# Fitting a minibinder to a DUF4411 family protein

How does a small protein grip a surface that is partly oily and partly polar? The site on this target, a DUF4411 family protein from Pseudomonadota, is mostly helical and mixes nonpolar side chains with the amides of asparagine and glutamine. A binder must cover the nonpolar groups without stranding the polar ones, which give up contact with water when they are buried.

Target sequence (possibly one domain of the protein): MKYLLDANTYIEAKNRYYGMDFCPAYWDWLDAEFETGNIASIDAVRLELEKGNKEDELRIWCKSHRAHFIANNDAATQTILADIVNYLMTHEYNVGNRDGFIQGADPWLIAKAKASGATVVSHEAQRVPQTKKVKVPNICAEFGVPCITTFELLRILNARFVSA

Starting binder, 84 residues: MSEEERREARRLIELFRELARRLREKGLVDDEMERQFDVLERQARAIEDGRANVPAFVVLLRHFLRRNLGLSVRDLFRRFRRER

Predicted starting complex, target first:
């Protein structure tokens, strides 16, 4: 897969920008781009998204789209995951933010992207210089992983949503 | 690393090595699990040598247990305690 989406990308799409009630085209587009080998996410992200209640539309979508979330248990990904966590433990970061980041899906996503040569897609892909908070785009830069926003992804893949 | 943290790390690494040994004895280890064991063992050795941090090993071990065995780290401690 060329692009791997973080958990917040799905959450923001569902809750704000591309709600399933008014923009089902976005979610159909995700399916189409997965089928062509462009877009996926990882199992660790699926597990975060499925923490909602049974009636959560995103939880339901994840359960009916399991193939969209590829495995992240390969040894190459685990090796890079260890490198990311060891890096975080040896640099000055806010402890609460760092420990929260380590327990989530984001370090796995960055590790999988590096292992497979993919680009990370994050809704907040903007680097924040001189921060003590762990930020996805900053960690991506540190590990040589390209990081773009959902808006950039839509343009790169020439997404086009039209009225019926 | 504190002496308490060093002692906890040694115990966790010991449990991992015992788990790997038992799974091999039972014939439950495929090629991918062996590669995953290699990653975990390399991290364990790096910790023992002072070259790596315990949190990386914990994250990898927790993921391994959940993905391959459906277990938590707590479940691992209980299983070895019951067998003693």
């Amino acid at each position: 897969m060329k692009y791997l989406l973080d958990a917040n990308t799905y959450i923001e799409a569902k809750n704000r920008y591309y709600g399933m009630d008014f923009c089902p085209a976005y979610w159909d587009w995700l399916d189409a781009e997965f089928e062509t080998g462009n877009i996926a996410s990882i199992d660790a992200v699926r597990l975060e998204l499925e923490k909602g209640n049974k009636e959560d539309e995103l939880r339901i979508w994840c359960k009916s789209h399991r193939a969209h979330f590829i495995a992240n248990n390969d040894a190459a990904t685990q090796t890079i995951l260890a490198d990311i966590v060891n890096y975080l433990m040896t640099h000055e970061y806010n402890v609460g933010n760092r420990d929260g980041f380590i327990q989530g899906a984001d370090p796995w996503l960055i590790a999988k992207a590096k292992a497979s040569g993919a680009t990370v897609v994050s809704h907040e892909a903007q680097r924040v210089p001189q921060t003590k908070k762990v930020k996805v785009p900053n960690i991506c830069a540190e590990f040589g992983v390209p990081c773009i926003t959902t808006f950039e992804l839509l343009r790169i893949l020439n997404a086009r949503f039209v009225s019926a | 690393m504190s002496e308490e943290e060093r002692r906890e790390a040694r115990r966790l690494i010991e449990l991992f090595r015992e788990l790997a040994r038992r799974l091999r004895e039972k014939g439950l280890v495929d090629d991918e699990m062996e590669r995953q064991f290699d990653v975990l063992e390399r991290q364990a050795r790096a910790i023992e040598d002072g070259r790596a941090n315990v949190p990386a090993f914990v994250v990898l071990l927790r993921h391994f247990l959940r993905r391959n065995l459906g277990l938590s780290v707590r479940d691992l401690f209980r299983r070895f305690r019951r067998e003693r």

All structures and binding changes here come from a model's predictions, and none is measured. Each mutant is built on the best design so far, called the template, and compared with it.

## The face of helices 2 and 3

What happens with Q43->S, which shortens a polar side chain on the binder's helix 2?

Prediction: The mutant binds more weakly in the model. Q43 rests against target A82 and hydrogen-bonds to target N86, while serine makes no lasting contact. Binder Q36 picks up target Q78, but two more hydrogen bonds disappear, from the binder's N53 backbone to target N86 and from binder H63 to target N72. Serine can form hydrogen bonds too, so the likely problem is reach. The template keeps glutamine.

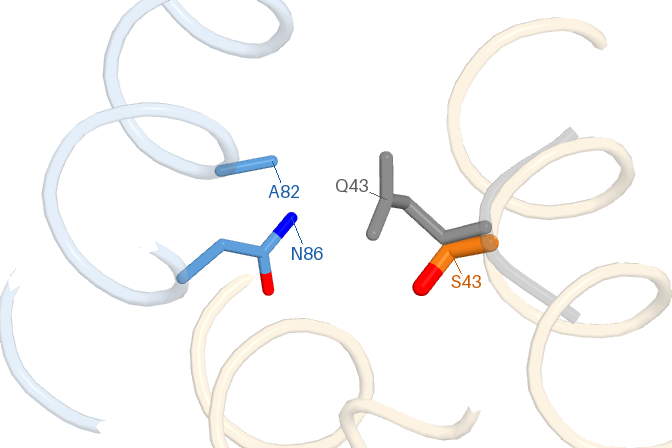
Q43->S beside target A82 and N86, with the old side chain in gray, the new one in orange and target residues in blue. In every panel, a dashed line is a polar contact in that particular model; only those that persist from model to model count as bonds in the text.

And if V59->A trims a nonpolar side chain on helix 3?

Prediction: This substitution is expected to reduce affinity. Valine sits against target L81 and W108, which alanine only grazes, and the N53 backbone again loses its bond to target N86. Removing two methyl groups probably leaves this hydrophobic patch underfilled, and valine stays.

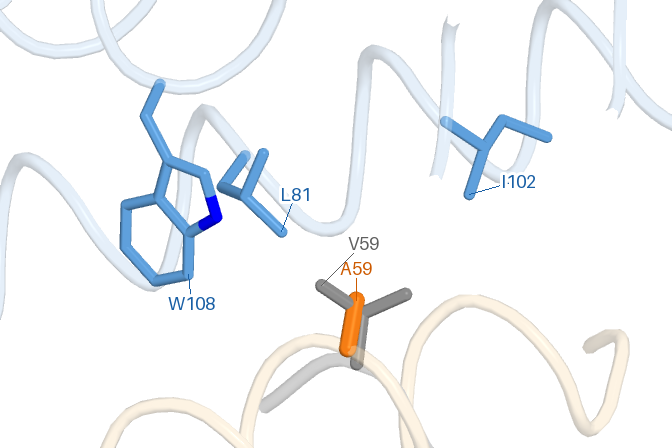
V59->A with target L81, I102 and W108.

How does A56->L fare, adding bulk one helical turn earlier?

Prediction: The modelled interface deteriorates sharply. Leucine touches the same target residues as alanine, A82 and V85, but its surroundings shift. On helix 2, Q36 loses its hydrogen bond to the target's N73 backbone, V39 leaves target A75, and Q43 leaves target A82. New contacts with target N73, I102 and A44 do not compensate. The larger side chain seems to wedge the binder out of its seat, so the template is unchanged.

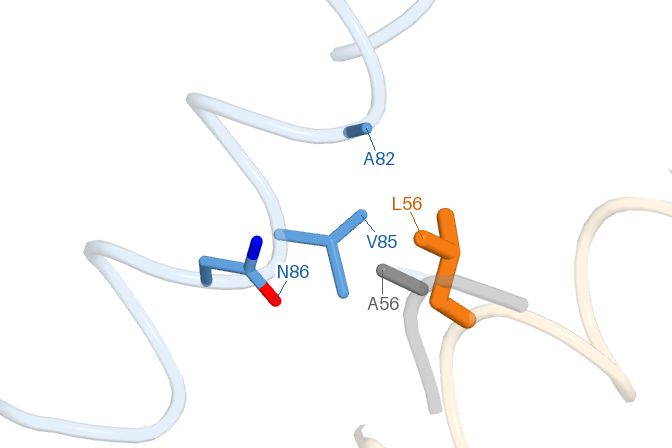
A56->L with target A82, V85 and N86.

What about two beta-branched residues on helix 3, A56->T and L60->I?

Prediction: The mutant ranks far lower and is set aside. Threonine still meets target A82 and V85, but isoleucine keeps only L81 of leucine's two target partners, Q78 and L81. Binder Q36 loses its hydrogen bond, Q43 loses both its contacts, and R66 comes near the like charge of target K51. Contacts with target I102 and A44 reappear, suggesting a shift like the previous one. Branching next to the backbone may fit poorly here, though neither substitution can be blamed alone.

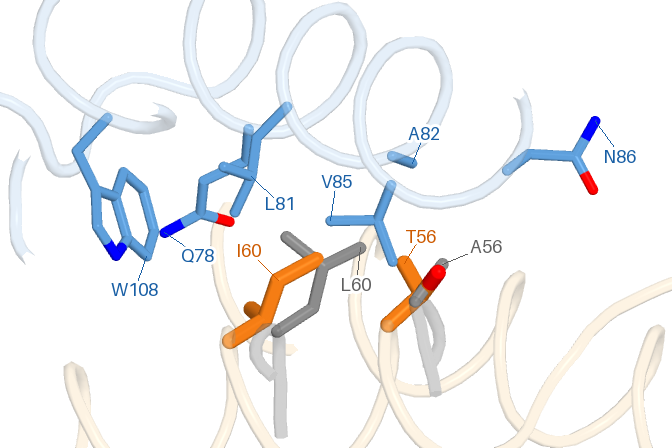
A56->T and L60->I with target Q78, L81, A82, V85, N86 and W108.

What does an aromatic ring do on the same helix, in L60->F?

Prediction: The mutant is predicted to bind much more weakly. Leucine nestles against target Q78 and L81, whereas with phenylalanine the model cannot place the binder reliably. There are no new contacts to interpret, but a plausible inference is that this spot selects for shape as well as hydrophobicity. Leucine remains.

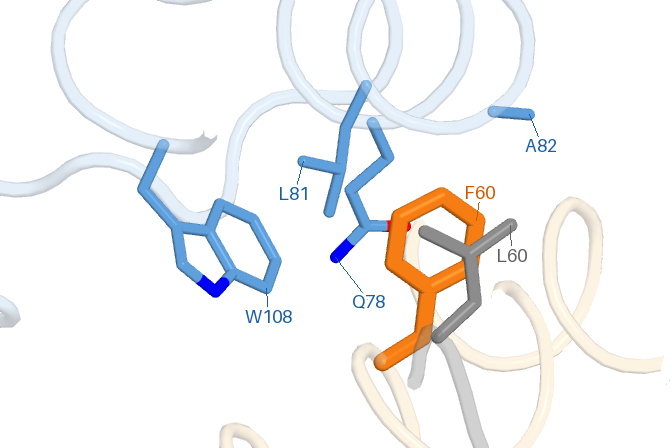
L60->F with target Q78, L81, A82 and W108.

## The loop and the helices around it

How does the loop leading into helix 3 respond to A52->V?

Prediction: The substitution is expected to enhance affinity. Alanine hardly reaches target N86, while valine packs against it, a reminder that a polar residue also offers surface for close contact. Neighbouring binder N53 gives up its backbone hydrogen bond to N86 and its contact with target M89, and the new packing apparently outweighs both. This mutant becomes the template.

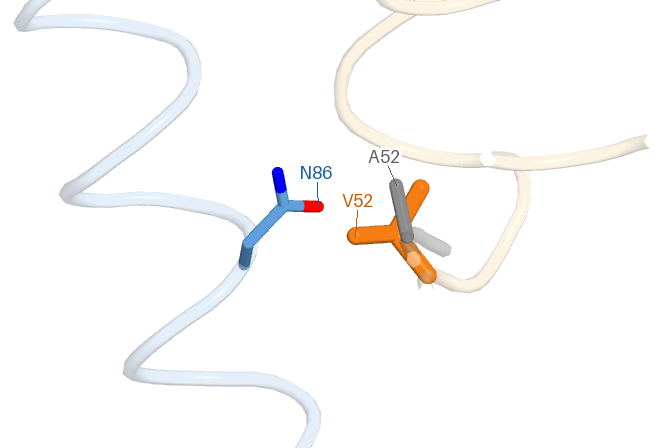
A52->V beside target N86.

Does it matter which positive side chain helix 1 carries, as K26->R asks?

Prediction: The ranking is essentially unchanged. Neither lysine nor arginine engages the target consistently, and the charge is conserved, so the template keeps lysine.

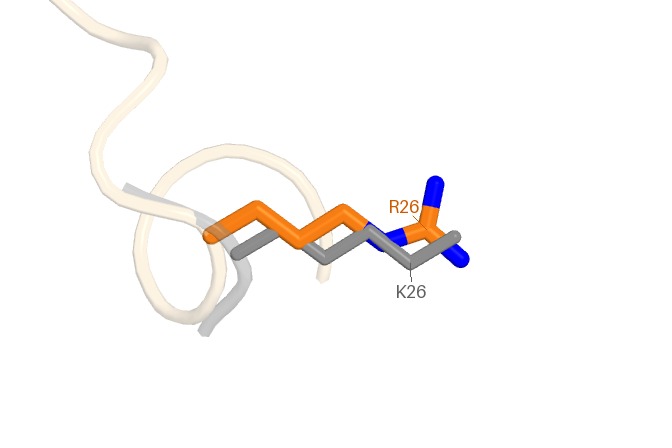
K26->R, with no target residue near enough to be drawn.

What follows from P55->A together with V58->R, near the start of helix 3?

Prediction: The modelled interface improves. Alanine lies against target M89 just as proline does, and binder N53 regains its own contact with M89. Position 58 has no persistent target partner as either valine or arginine. Alanine frees the backbone from proline's ring, and arginine suits a helix better than valine does, so either might help this segment settle. The credit cannot be divided, and both substitutions enter the template.

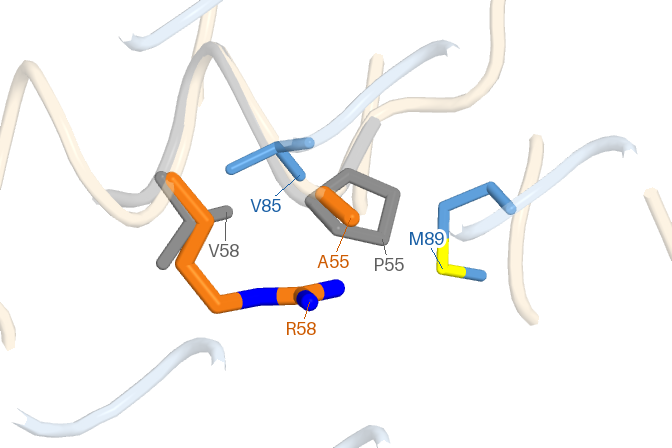
P55->A and V58->R with target V85 and M89.

## Along helices 2 and 3

What is the effect of removing a charge late in helix 3 with R66->Q?

Prediction: Expected affinity stays about level. Although R66 touches target L47 in the starting design, it has no regular partner in the present template, and glutamine finds none either. The charge seems to contribute little, and the substitution is not adopted.

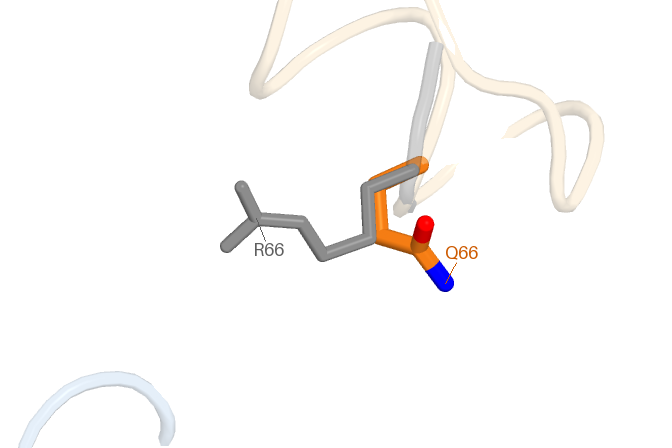
R66->Q, with no target residue within drawing range.

How does helix 2 take an aromatic ring, in L40->F?

Prediction: The mutant ranks about the same. Leucine has no stable hold on the target, and phenylalanine merely brushes target Q78. Elsewhere, a salt bridge that the template forms between binder R67 and target D43 is lost, at no evident net cost. The ring probably buries too little surface to matter, and leucine stays.

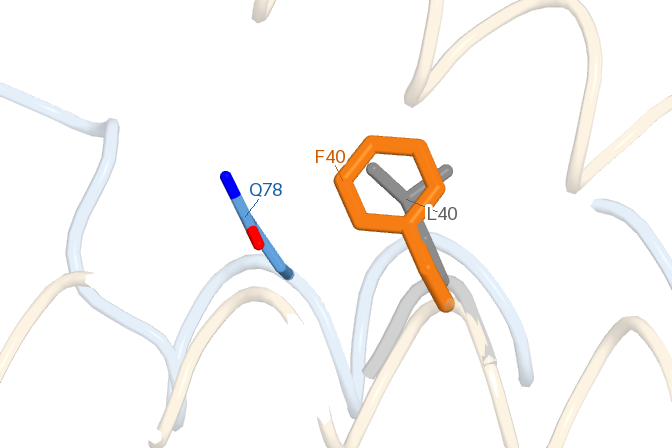
L40->F near target Q78.

Suppose each helix gains an arginine, through E32->R and A56->R?

Prediction: The pair is expected to reduce affinity greatly, and no trustworthy binding arrangement emerges. In the template, E32 hydrogen-bonds to the backbone of target A75, and A56 fits against target A82 and V85. Arginine cannot accept a hydrogen bond as glutamate does, and at position 56 it brings bulk and charge to a close nonpolar contact. Crowding would agree with the leucine result there, but either substitution could be responsible. Neither is kept.

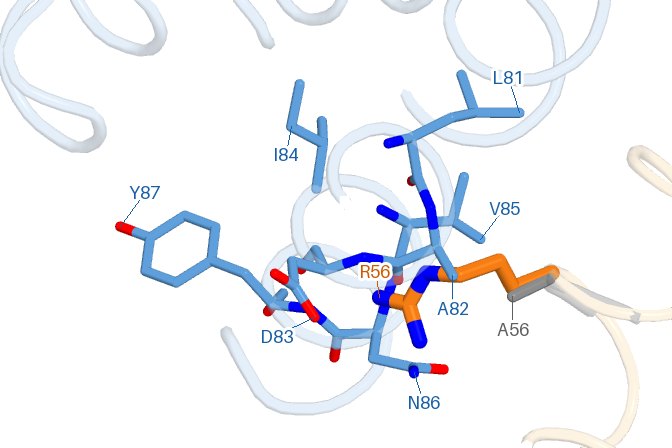
A56->R, with the mutant laid onto the template's pose, near target L81, A82, V85 and N86.

What if helix 3 instead sheds two arginines, through R66->Q and R67->M?

Prediction: The modelled interface is comparable to the template's. Position 66 again has no partner. R67 pairs with target D43 and leans on target N73, while methionine only skims target D43 and L47. Since R66->Q alone changes little, the salt bridge looks dispensable, perhaps because water competes for charges at the rim of an interface. The template retains both arginines.

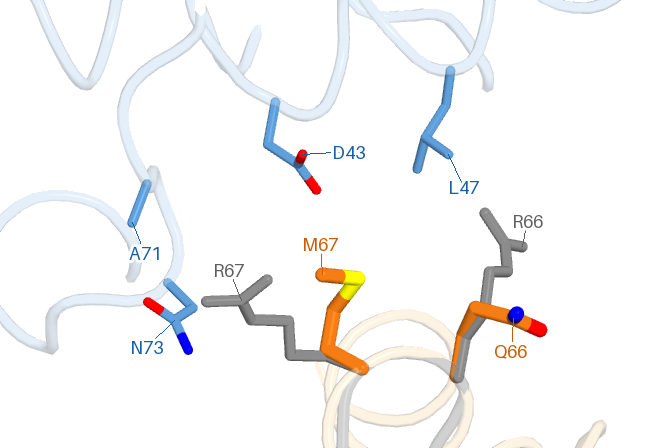
R66->Q and R67->M with target D43, L47, A71 and N73.

## Helices 1 and 4, and the middle of helix 3

What comes of R11->N, which puts a short, neutral amide on helix 1?

Prediction: The mutant is predicted to bind about as tightly as the template. Neither residue maintains contact with the target, which probably explains the indifference. Arginine stays.

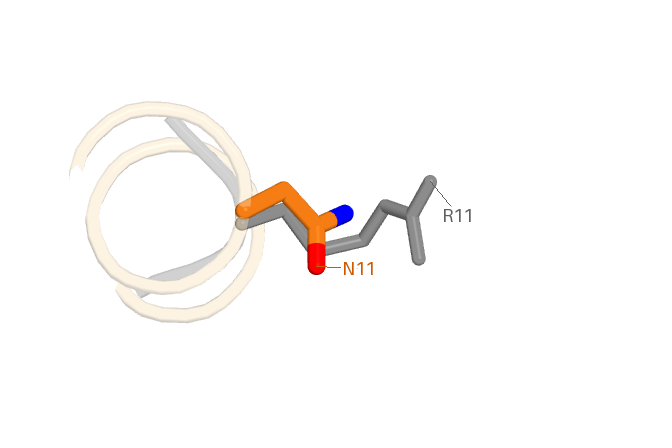
R11->N, with no target residue close enough to appear.

And lengthening an acid on the binder's helix 4, with D75->E?

Prediction: The ranking hardly moves, and the template stands. Both acids lack a steady target partner. The hydrogen bond from binder H63 to target N72 drops out, for no reason apparent from the contacts, which suggests that little depends on that one bond.

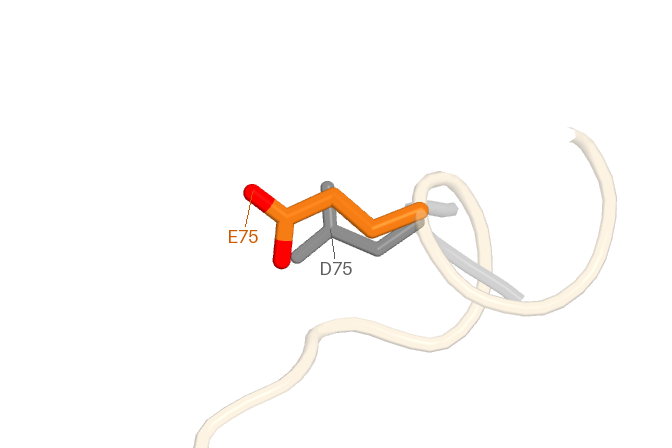
D75->E, with no target residue nearby to draw.

How does an acid fare on helix 3, in L60->E?

Prediction: The modelled interface deteriorates severely, and the binder's position becomes uncertain. In this template, leucine contacts target Q78, L81 and W108. A carboxylate there would presumably lose water without gaining an opposite charge. Taken with the phenylalanine result, this suggests that the position needs both leucine's nonpolar character and its shape. The substitution is rejected.

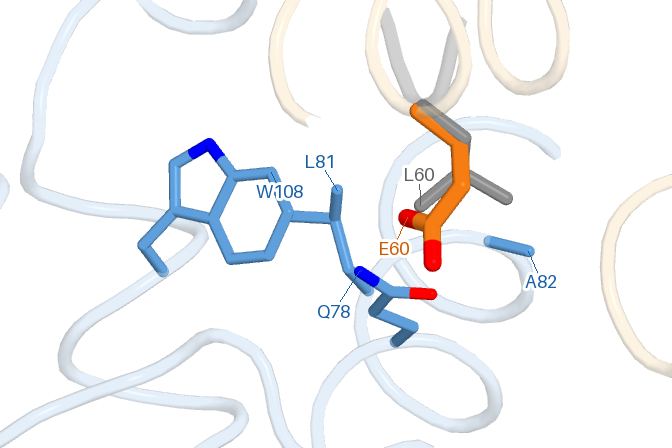
L60->E, with the mutant laid onto the template's pose, among target Q78, L81, A82 and W108.

## What this target wants

The best design carries A52->V, P55->A and V58->R. It ranks higher than the starting binder, and its interface is predicted with confidence.

Final binder: MSEEERREARRLIELFRELARRLREKGLVDDEMERQFDVLERQARAIEDGRVNVAAFRVLLRHFLRRNLGLSVRDLFRRFRRER

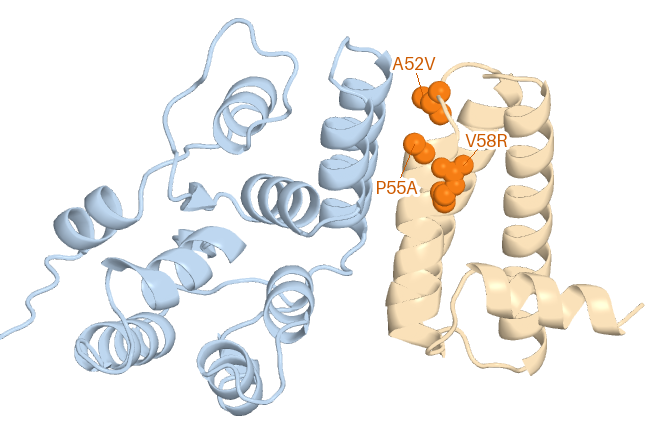
The whole final complex, with the target in pale blue, the binder in pale orange and the side chains that differ from the start as orange spheres.

The predictions favor a closely fitted nonpolar core on the binder's helix 3: a small alanine at 56 against target A82 and V85, valine at 59 against target L81 and W108, and leucine at 60 against target Q78, L81 and W108. Beside this core, they favor a polar side chain long enough to reach target N86, as glutamine is at 43, and valine at 52 to pack on that same asparagine. Alanine at 55, against target M89, and arginine at 58 are supported only as a pair.

Binder E32, Q36, V39 and H63 complete the modelled interface along target N72, N73, A75, Q78 and W108, though none is tested alone. The substitutions tried at binder positions 11, 26, 40, 66, 67 and 75 make little predicted difference, even when a salt bridge is lost. What the predictions argue against is added bulk at 56, shorter side chains at 43 or 59, and an aromatic ring or a negative charge at 60.